Interviewer: This site pairs an exposed strand edge, whose backbone can accept and donate hydrogen bonds, with a largely greasy helical surface. How does a small protein satisfy both? The target is an S-adenosyl-L-homocysteine hydrolase NAD binding domain-containing protein from Opisthokonta.

Its sequence is: MAASKPAFKVADIGLAEFGRKEIIIAENEMPGLMAMREKYGPSKPLKGARIAGCLHMTIQTAVLIETLVELGAEVQWSSCNIFSTQDHAAAAIAAAGVPVYAWKGETDEEYEWCIEQVS

The starting 73-residue minibinder is: PFFHFFYIRDKSEEDPDVLFEAARDYVSPRTPVAMLIEGGRAVIAIADTDDEDFEDELRRALRRKARRFFRRR

Modelled complex:
Amino acid sequence: MAASKPAFKVADIGLAEFGRKEIIIAENEMPGLMAMREKYGPSKPLKGARIAGCLHMTIQTAVLIETLVELGAEVQWSSCNIFSTQDHAAAAIAAAGVPVYAWKGETDEEYEWCIEQVS
Amino acid sequence: PFFHFFYIRDKSEEDPDVLFEAARDYVSPRTPVAMLIEGGRAVIAIADTDDEDFEDELRRALRRKARRFFRRR
Repeated sequence: MAASKPAFKVADIGLAEFGRKEIIIAENEMPGLMAMREKYGPSKPLKGARIAGCLHMTIQTAVLIETLVELGAEVQWSSCNIFSTQDHAAAAIAAAGVPVYAWKGETDEEYEWCIEQVS
Repeated sequence: PFFHFFYIRDKSEEDPDVLFEAARDYVSPRTPVAMLIEGGRAVIAIADTDDEDFEDELRRALRRKARRFFRRR
């Protein structure tokens, strides 16, 4: 069997429940994105879009990612910095079925590998 | 400052302004954000600074990244 990329790669998928709780809190702090879900969610204006993001994989980015998914997009994500990832955010997003390749403390080689997965 | 890029491989048929609105709503009001669209593809760039003086530099970096991306399969 030819090797294929994994569905996700994060430091500890076991952090997903903690990450989910933090995401729910953060949604209250990001009313612009939440309003977009209400405004555009029913029409799915991003249906058919395939988005590869390369941005800090934080709780706030998780709210962005899930907003894009709610609007209909297919999303894949990697971090843009080897130290910026919040591992519980990455775990929650991976558990929600979004391909994410990010963990805090990546080596430079691992960082490039993660970017390659979403390129 | 670092610039960060979102790559949209198969843009949907709806208004690309929805994608830009999401990026704009994600960052602070002063954060430079820009987008380029070609065919069914788009690239969005975000600065990791709130210093608006980096907007021209962001746009130049975006043009370089977007040209490479628009030519890939």

Designer: The binder lays its first strand along that edge and its first helix against the target's helices. Every structure and outcome here is a computed prediction, not a laboratory measurement.

Interviewer: Binder Tyr26, in the helix, touches target Met30, Leu33, Leu55, Gln60, Thr61 and Leu64, and hydrogen-bonds to Thr61. Should Tyr26 to Phe bind worse than the start?

Designer: Yes, it is predicted to be worse, and no reliable pose emerges. Phe lacks only the hydroxyl, so the bond to Thr61 probably matters.

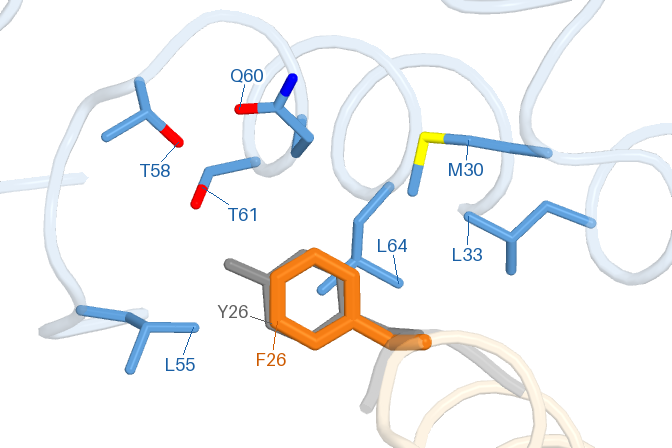
Tyr26 to Phe, with the old side chain gray, the new one orange, and target residues including Thr61 and Leu64 blue. In every panel, a dashed line is a polar contact in that particular model; the description keeps to bonds found in a majority of the models.

Interviewer: On the binder's strand, Phe6 rests against target Leu55, Leu64 and Trp77. Which way would Phe6 to Trp move binding?

Designer: Probably nowhere; the prediction stays flat. Trp keeps Leu64 and Trp77 but loses Leu55, so the larger ring seems to add nothing.

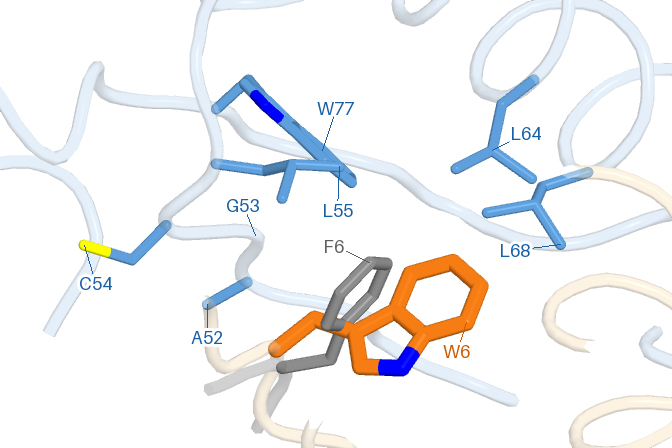
Phe6 to Trp, with target Leu55, Leu64 and Trp77.

Interviewer: Binder Asp25, in the helix, lies against target Gly32 and Met36. What is the expected effect of Asp25 to Arg?

Designer: It is expected to enhance binding. Arg keeps those contacts and hydrogen-bonds to the backbone of Gly32. Either that bond or removing the acid could be responsible. This mutant becomes the best design so far.

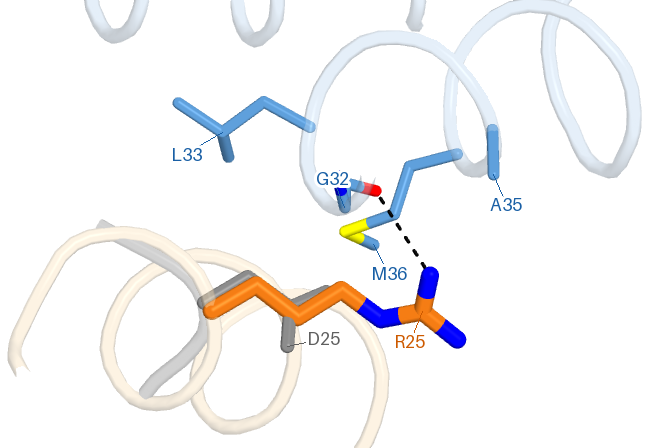
Asp25 to Arg, with target Gly32 and Met36.

Interviewer: Binder Lys11, in a loop, just grazes target Ala49. Should Lys11 to Asn bind worse than the best design so far?

Designer: No, it is predicted to bind about the same. Asn finds no lasting contact, suggesting that this position contributes little. Lys stays.

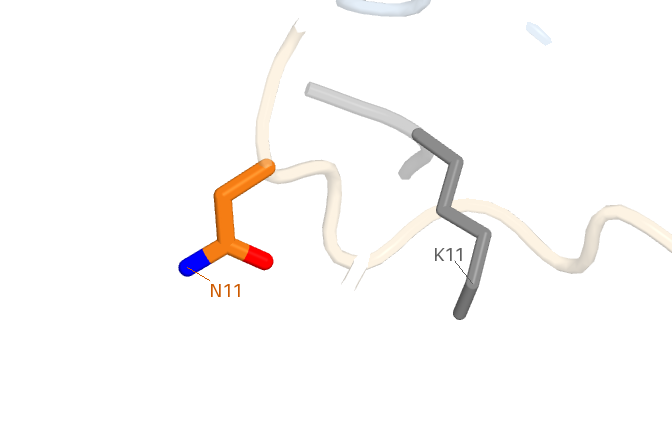
Lys11 to Asn, with the old binder overlaid on the new pose and no target residue near enough to draw.

Interviewer: Binder Leu19, in the helix, meets target Leu46. Where would binding go with Leu19 to Trp?

Designer: Downward, by the prediction. The mutant has no dependable pose, so I can only infer that the bulky ring fits poorly where Leu sits.

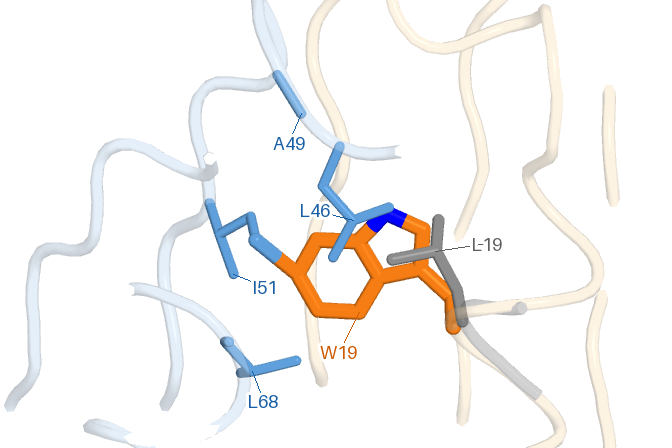
Leu19 to Trp, with target Leu46, Ile51 and Leu68.

Interviewer: Next door, binder Val18 nestles against target Tyr40, Pro45 and Leu46. What should Val18 to Trp do?

Designer: It is expected to diminish binding. Trp keeps those partners and adds target Met36, while binder Leu19 reaches target Leu68. But binder Glu21 loses its packing and hydrogen bond with target Tyr40, so the ring may gain contact at a neighbor's expense.

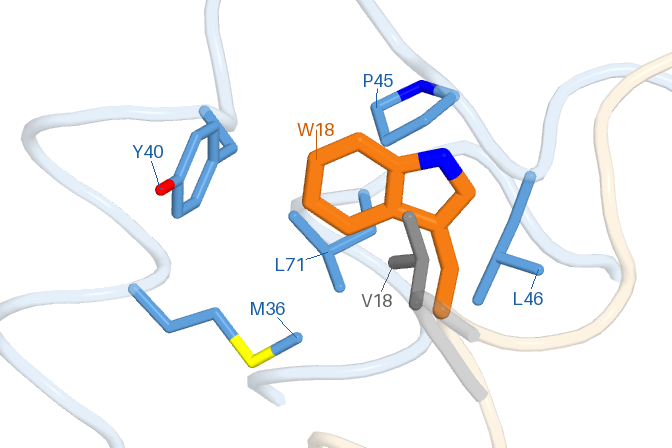
Val18 to Trp, with target Met36, Tyr40, Pro45 and Leu46.

Interviewer: Besides bonding to target Tyr40, that helical Glu21 leans on target Met36. Should Glu21 to Trp bind worse?

Designer: Yes, far worse in the prediction, with no trustworthy pose. Trp cannot accept a hydrogen bond as a carboxylate does, and its bulk may compound the loss.

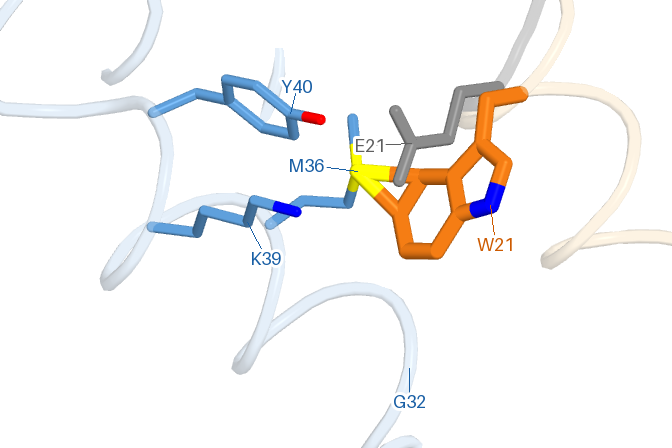
Glu21 to Trp, with target Met36, Lys39 and Tyr40.

Interviewer: Return to binder Val18, against target Tyr40, Pro45 and Leu46. Which direction would Val18 to Ala take binding?

Designer: Downward is the prediction. Ala retains only Pro45. Binder Leu19 gains target Leu68, but binder Ile46 loses target Leu55. Since both Ala and Trp fall short, a medium-sized hydrophobic side chain seems to fit best, and Val stays.

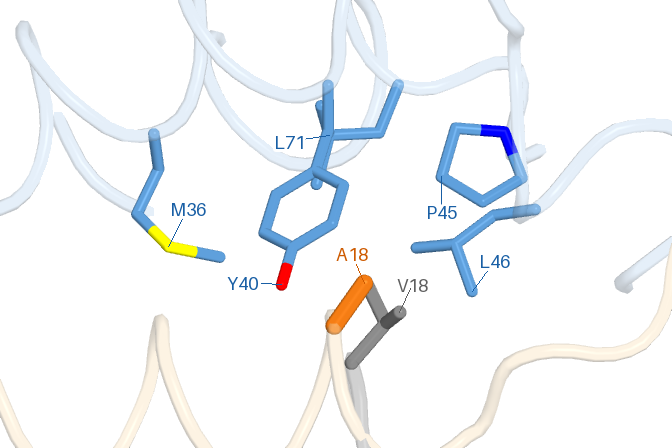
Val18 to Ala, with target Tyr40, Pro45 and Leu46.

Interviewer: Binder Tyr7, on the strand, pairs backbone to backbone with target Ala52. What do you expect from Tyr7 to Trp?

Designer: No real effect on predicted binding. The backbone bond persists, Trp adds packing against Ala52, and binder Leu19 reaches target Leu68. The main chain probably does the work here, so Tyr remains.

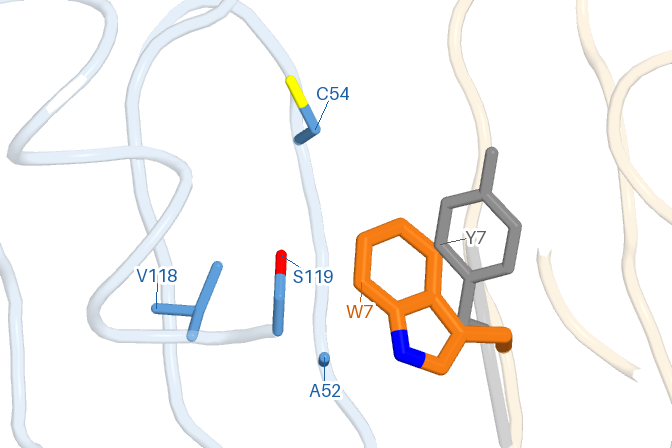
Tyr7 to Trp, with target Ala52 and Cys54.

Interviewer: Binder Tyr26 still fills its pocket around target Leu55, Thr61 and Leu64. Should Tyr26 to His bind worse than the best design so far?

Designer: Yes, modelled binding is worse. His touches only target Gln60 and Leu64, without the Thr61 bond, and binder Ile46 loses target Leu55. Taken with Phe, this suggests that the pocket needs both Tyr's reach and its hydroxyl.

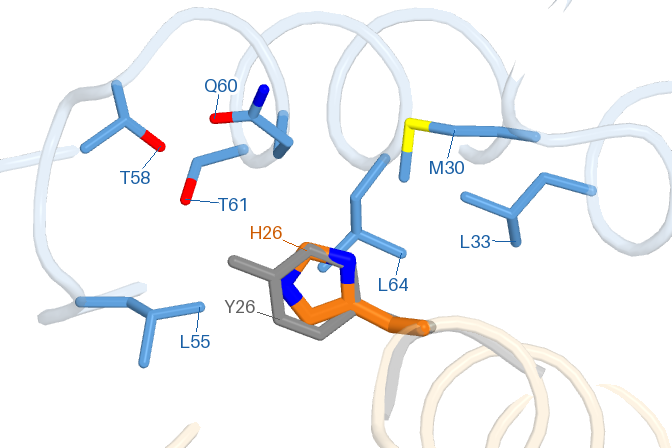
Tyr26 to His, with target Gln60, Thr61 and Leu64.

Interviewer: Binder Asp15, early in the helix, has no consistent target contact. Which way would Asp15 to Ala move things?

Designer: Upward, for predicted binding. Ala brushes target Pro45, Leu46 and Ala49, and binder Leu19 gains target Leu68. Target Lys39 forms a salt bridge with binder Glu21, though it also nears the positive binder Arg25. Removing a charge beside a nonpolar patch plausibly helps, since charged groups are costly to strip of water. The swap is carried forward.

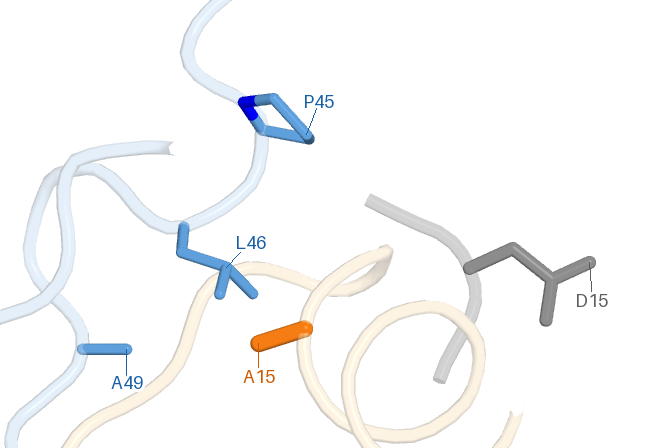
Asp15 to Ala, with the old binder overlaid on the new pose, beside target Pro45, Leu46 and Ala49.

Interviewer: Binder Arg25 now sits near target Lys39, touches Gly32 and Met36, and bonds to the Gly32 backbone. What is the expected effect of Arg25 to Trp?

Designer: It is expected to weaken binding. Trp lies against target Gly32, Leu33 and Met36 without the hydrogen bond. This spot may prefer a polar side chain to a large ring.

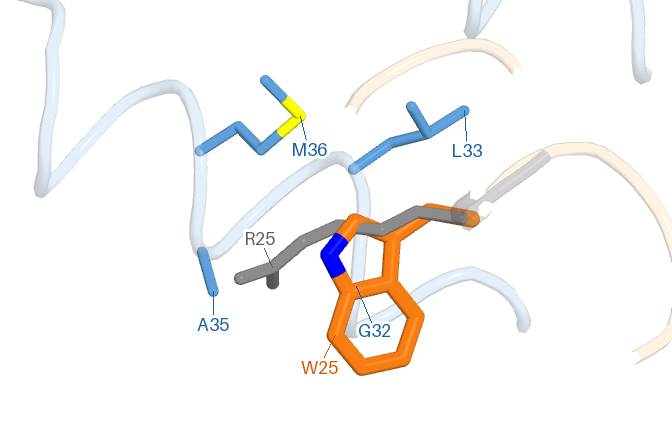
Arg25 to Trp, with target Gly32, Leu33 and Met36.

Interviewer: On the strand, binder Phe5 makes a main-chain hydrogen bond with target Cys54. Should Phe5 to Ile bind worse?

Designer: No, computed binding is about level, and that bond survives. Binder Ile8 and Asp10 gain packing with target Ile51 and Ala49, respectively. Meanwhile binder Asp10 loses its salt bridge to target Arg50, binder Ser12 its bond to target Pro45, and binder Ile46 its contact with target Leu55. These shifts may cancel, and Phe stays.

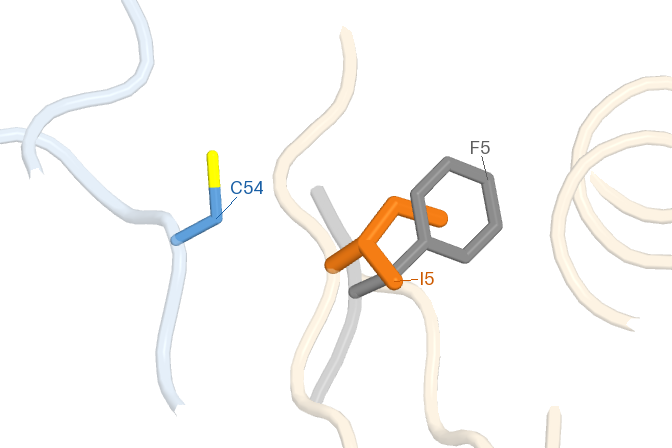
Phe5 to Ile, with target Cys54.

Interviewer: Binder Ala22, mid-helix, touches target Met36. If the best design so far acquires Ala22 to Phe, where does binding go?

Designer: Sharply downward, in the prediction. Phe reaches target Leu33, Met36, Leu64, Thr67 and Leu68. However, binder Leu19 trades target Ile51 and Leu68 for Leu46, and binder Arg25 loses its bond to target Gly32. The ring probably wedges the helix out of its seat, despite touching more.

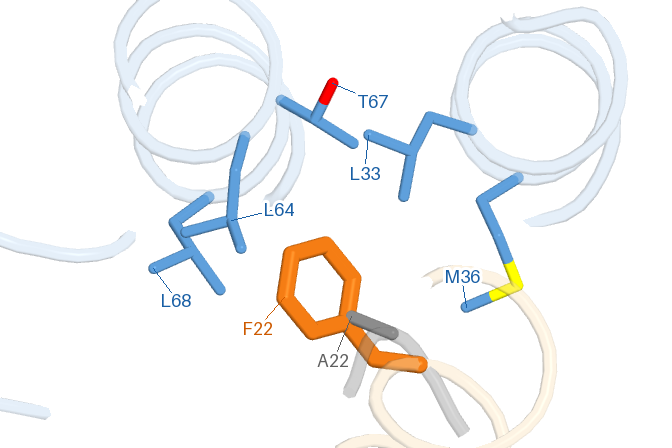
Ala22 to Phe, with target Leu33, Met36, Leu64, Thr67 and Leu68.

Interviewer: Back at binder Arg25, bonded to target Gly32 and near Met36 and Lys39, what should Arg25 to Asn do?

Designer: It is expected to leave binding about unchanged. Asn keeps the packing but sheds both the hydrogen bond and the like-charge pairing with Lys39. That bond therefore looks dispensable: across Asp, Arg, Trp and Asn, the preference seems to be polar but not acidic. Arg stays.

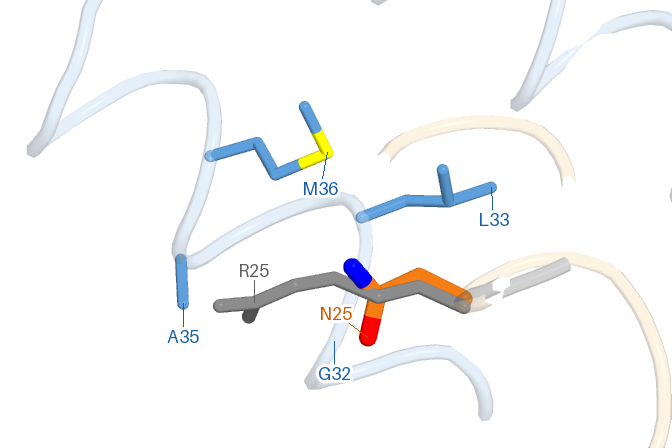
Arg25 to Asn, with target Gly32 and Met36.

Interviewer: Binder Asp10, in the loop after the strand, forms a salt bridge with target Arg50. Should Asp10 to Tyr bind worse?

Designer: No, it is predicted to bind far better, and it becomes the best design so far. Tyr only skims target Gly48 and Ala49. Binder Ile8 gains target Ile51, binder Leu19 exchanges target Leu68 for Leu46, and binder Ser12 loses its bond to target Pro45. The loop may settle differently, but these contacts do not explain so large a gain.

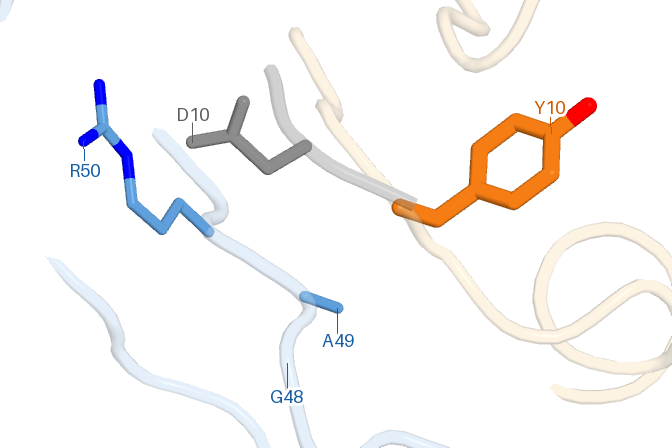
Asp10 to Tyr, with target Gly48, Ala49 and Arg50.

Interviewer: Binder Phe6 still meets target Leu55, Leu64 and Trp77. Which direction would Phe6 to Ile move binding?

Designer: Upward, as modelled, so the swap is kept. Ile sits against target Gly53 and Trp77. Binder Ile8 gains target Ala49, binder Leu19 returns from target Leu46 to Leu68, and binder Ile46 loses target Leu55. Beta-branched residues favor strands, and since Trp makes no difference here, shape may matter more than size.

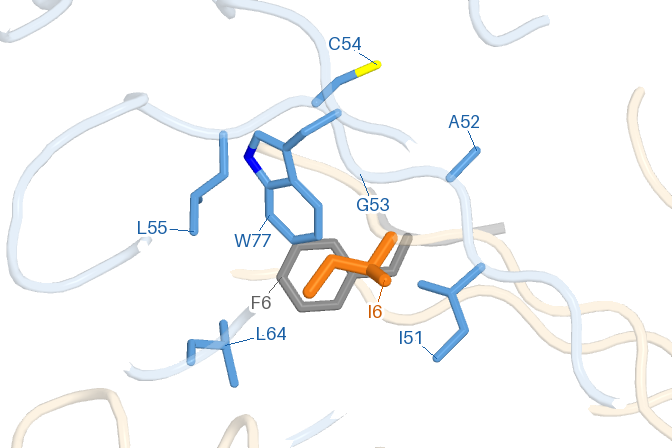
Phe6 to Ile, with target Gly53, Leu55, Leu64 and Trp77.

Interviewer: Which design comes out best overall?

Designer: The one combining Phe6 to Ile, Asp10 to Tyr, Asp15 to Ala and Asp25 to Arg. It is predicted to bind far better than the start, with a confidently modelled interface.

Its sequence is: PFFHFIYIRYKSEEAPDVLFEAARRYVSPRTPVAMLIEGGRAVIAIADTDDEDFEDELRRALRRKARRFFRRR

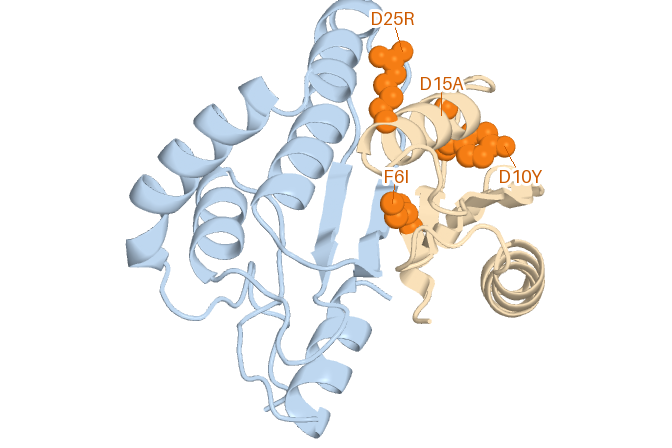
The whole final complex, with the target pale blue, the binder pale orange and the side chains that differ from the start as orange spheres.

Interviewer: So what does this target want from a binder?

Designer: The predictions favor a strand whose positions 5, 7 and 9 pair through the backbone with target Cys54, Ala52 and Arg50. There is some side-chain freedom at binder positions 5 and 7, while Ile is preferred at 6, against target Trp77.

On the binder's helix, they favor medium-sized hydrophobic residues at 18 and 19, Glu21 to engage target Tyr40 and Lys39, a small residue at 22, and Tyr26 with its hydroxyl on target Thr61. Binder position 25 suits a polar residue such as Arg or Asn, 15 suits Ala, and loop position 10 suits Tyr, for reasons that remain unclear.

They argue against Asp at binder positions 10, 15 and 25, against trimming Val18 or Tyr26, and against bulky rings at 18, 19, 21, 22 and 25, even where a ring touches more of the target.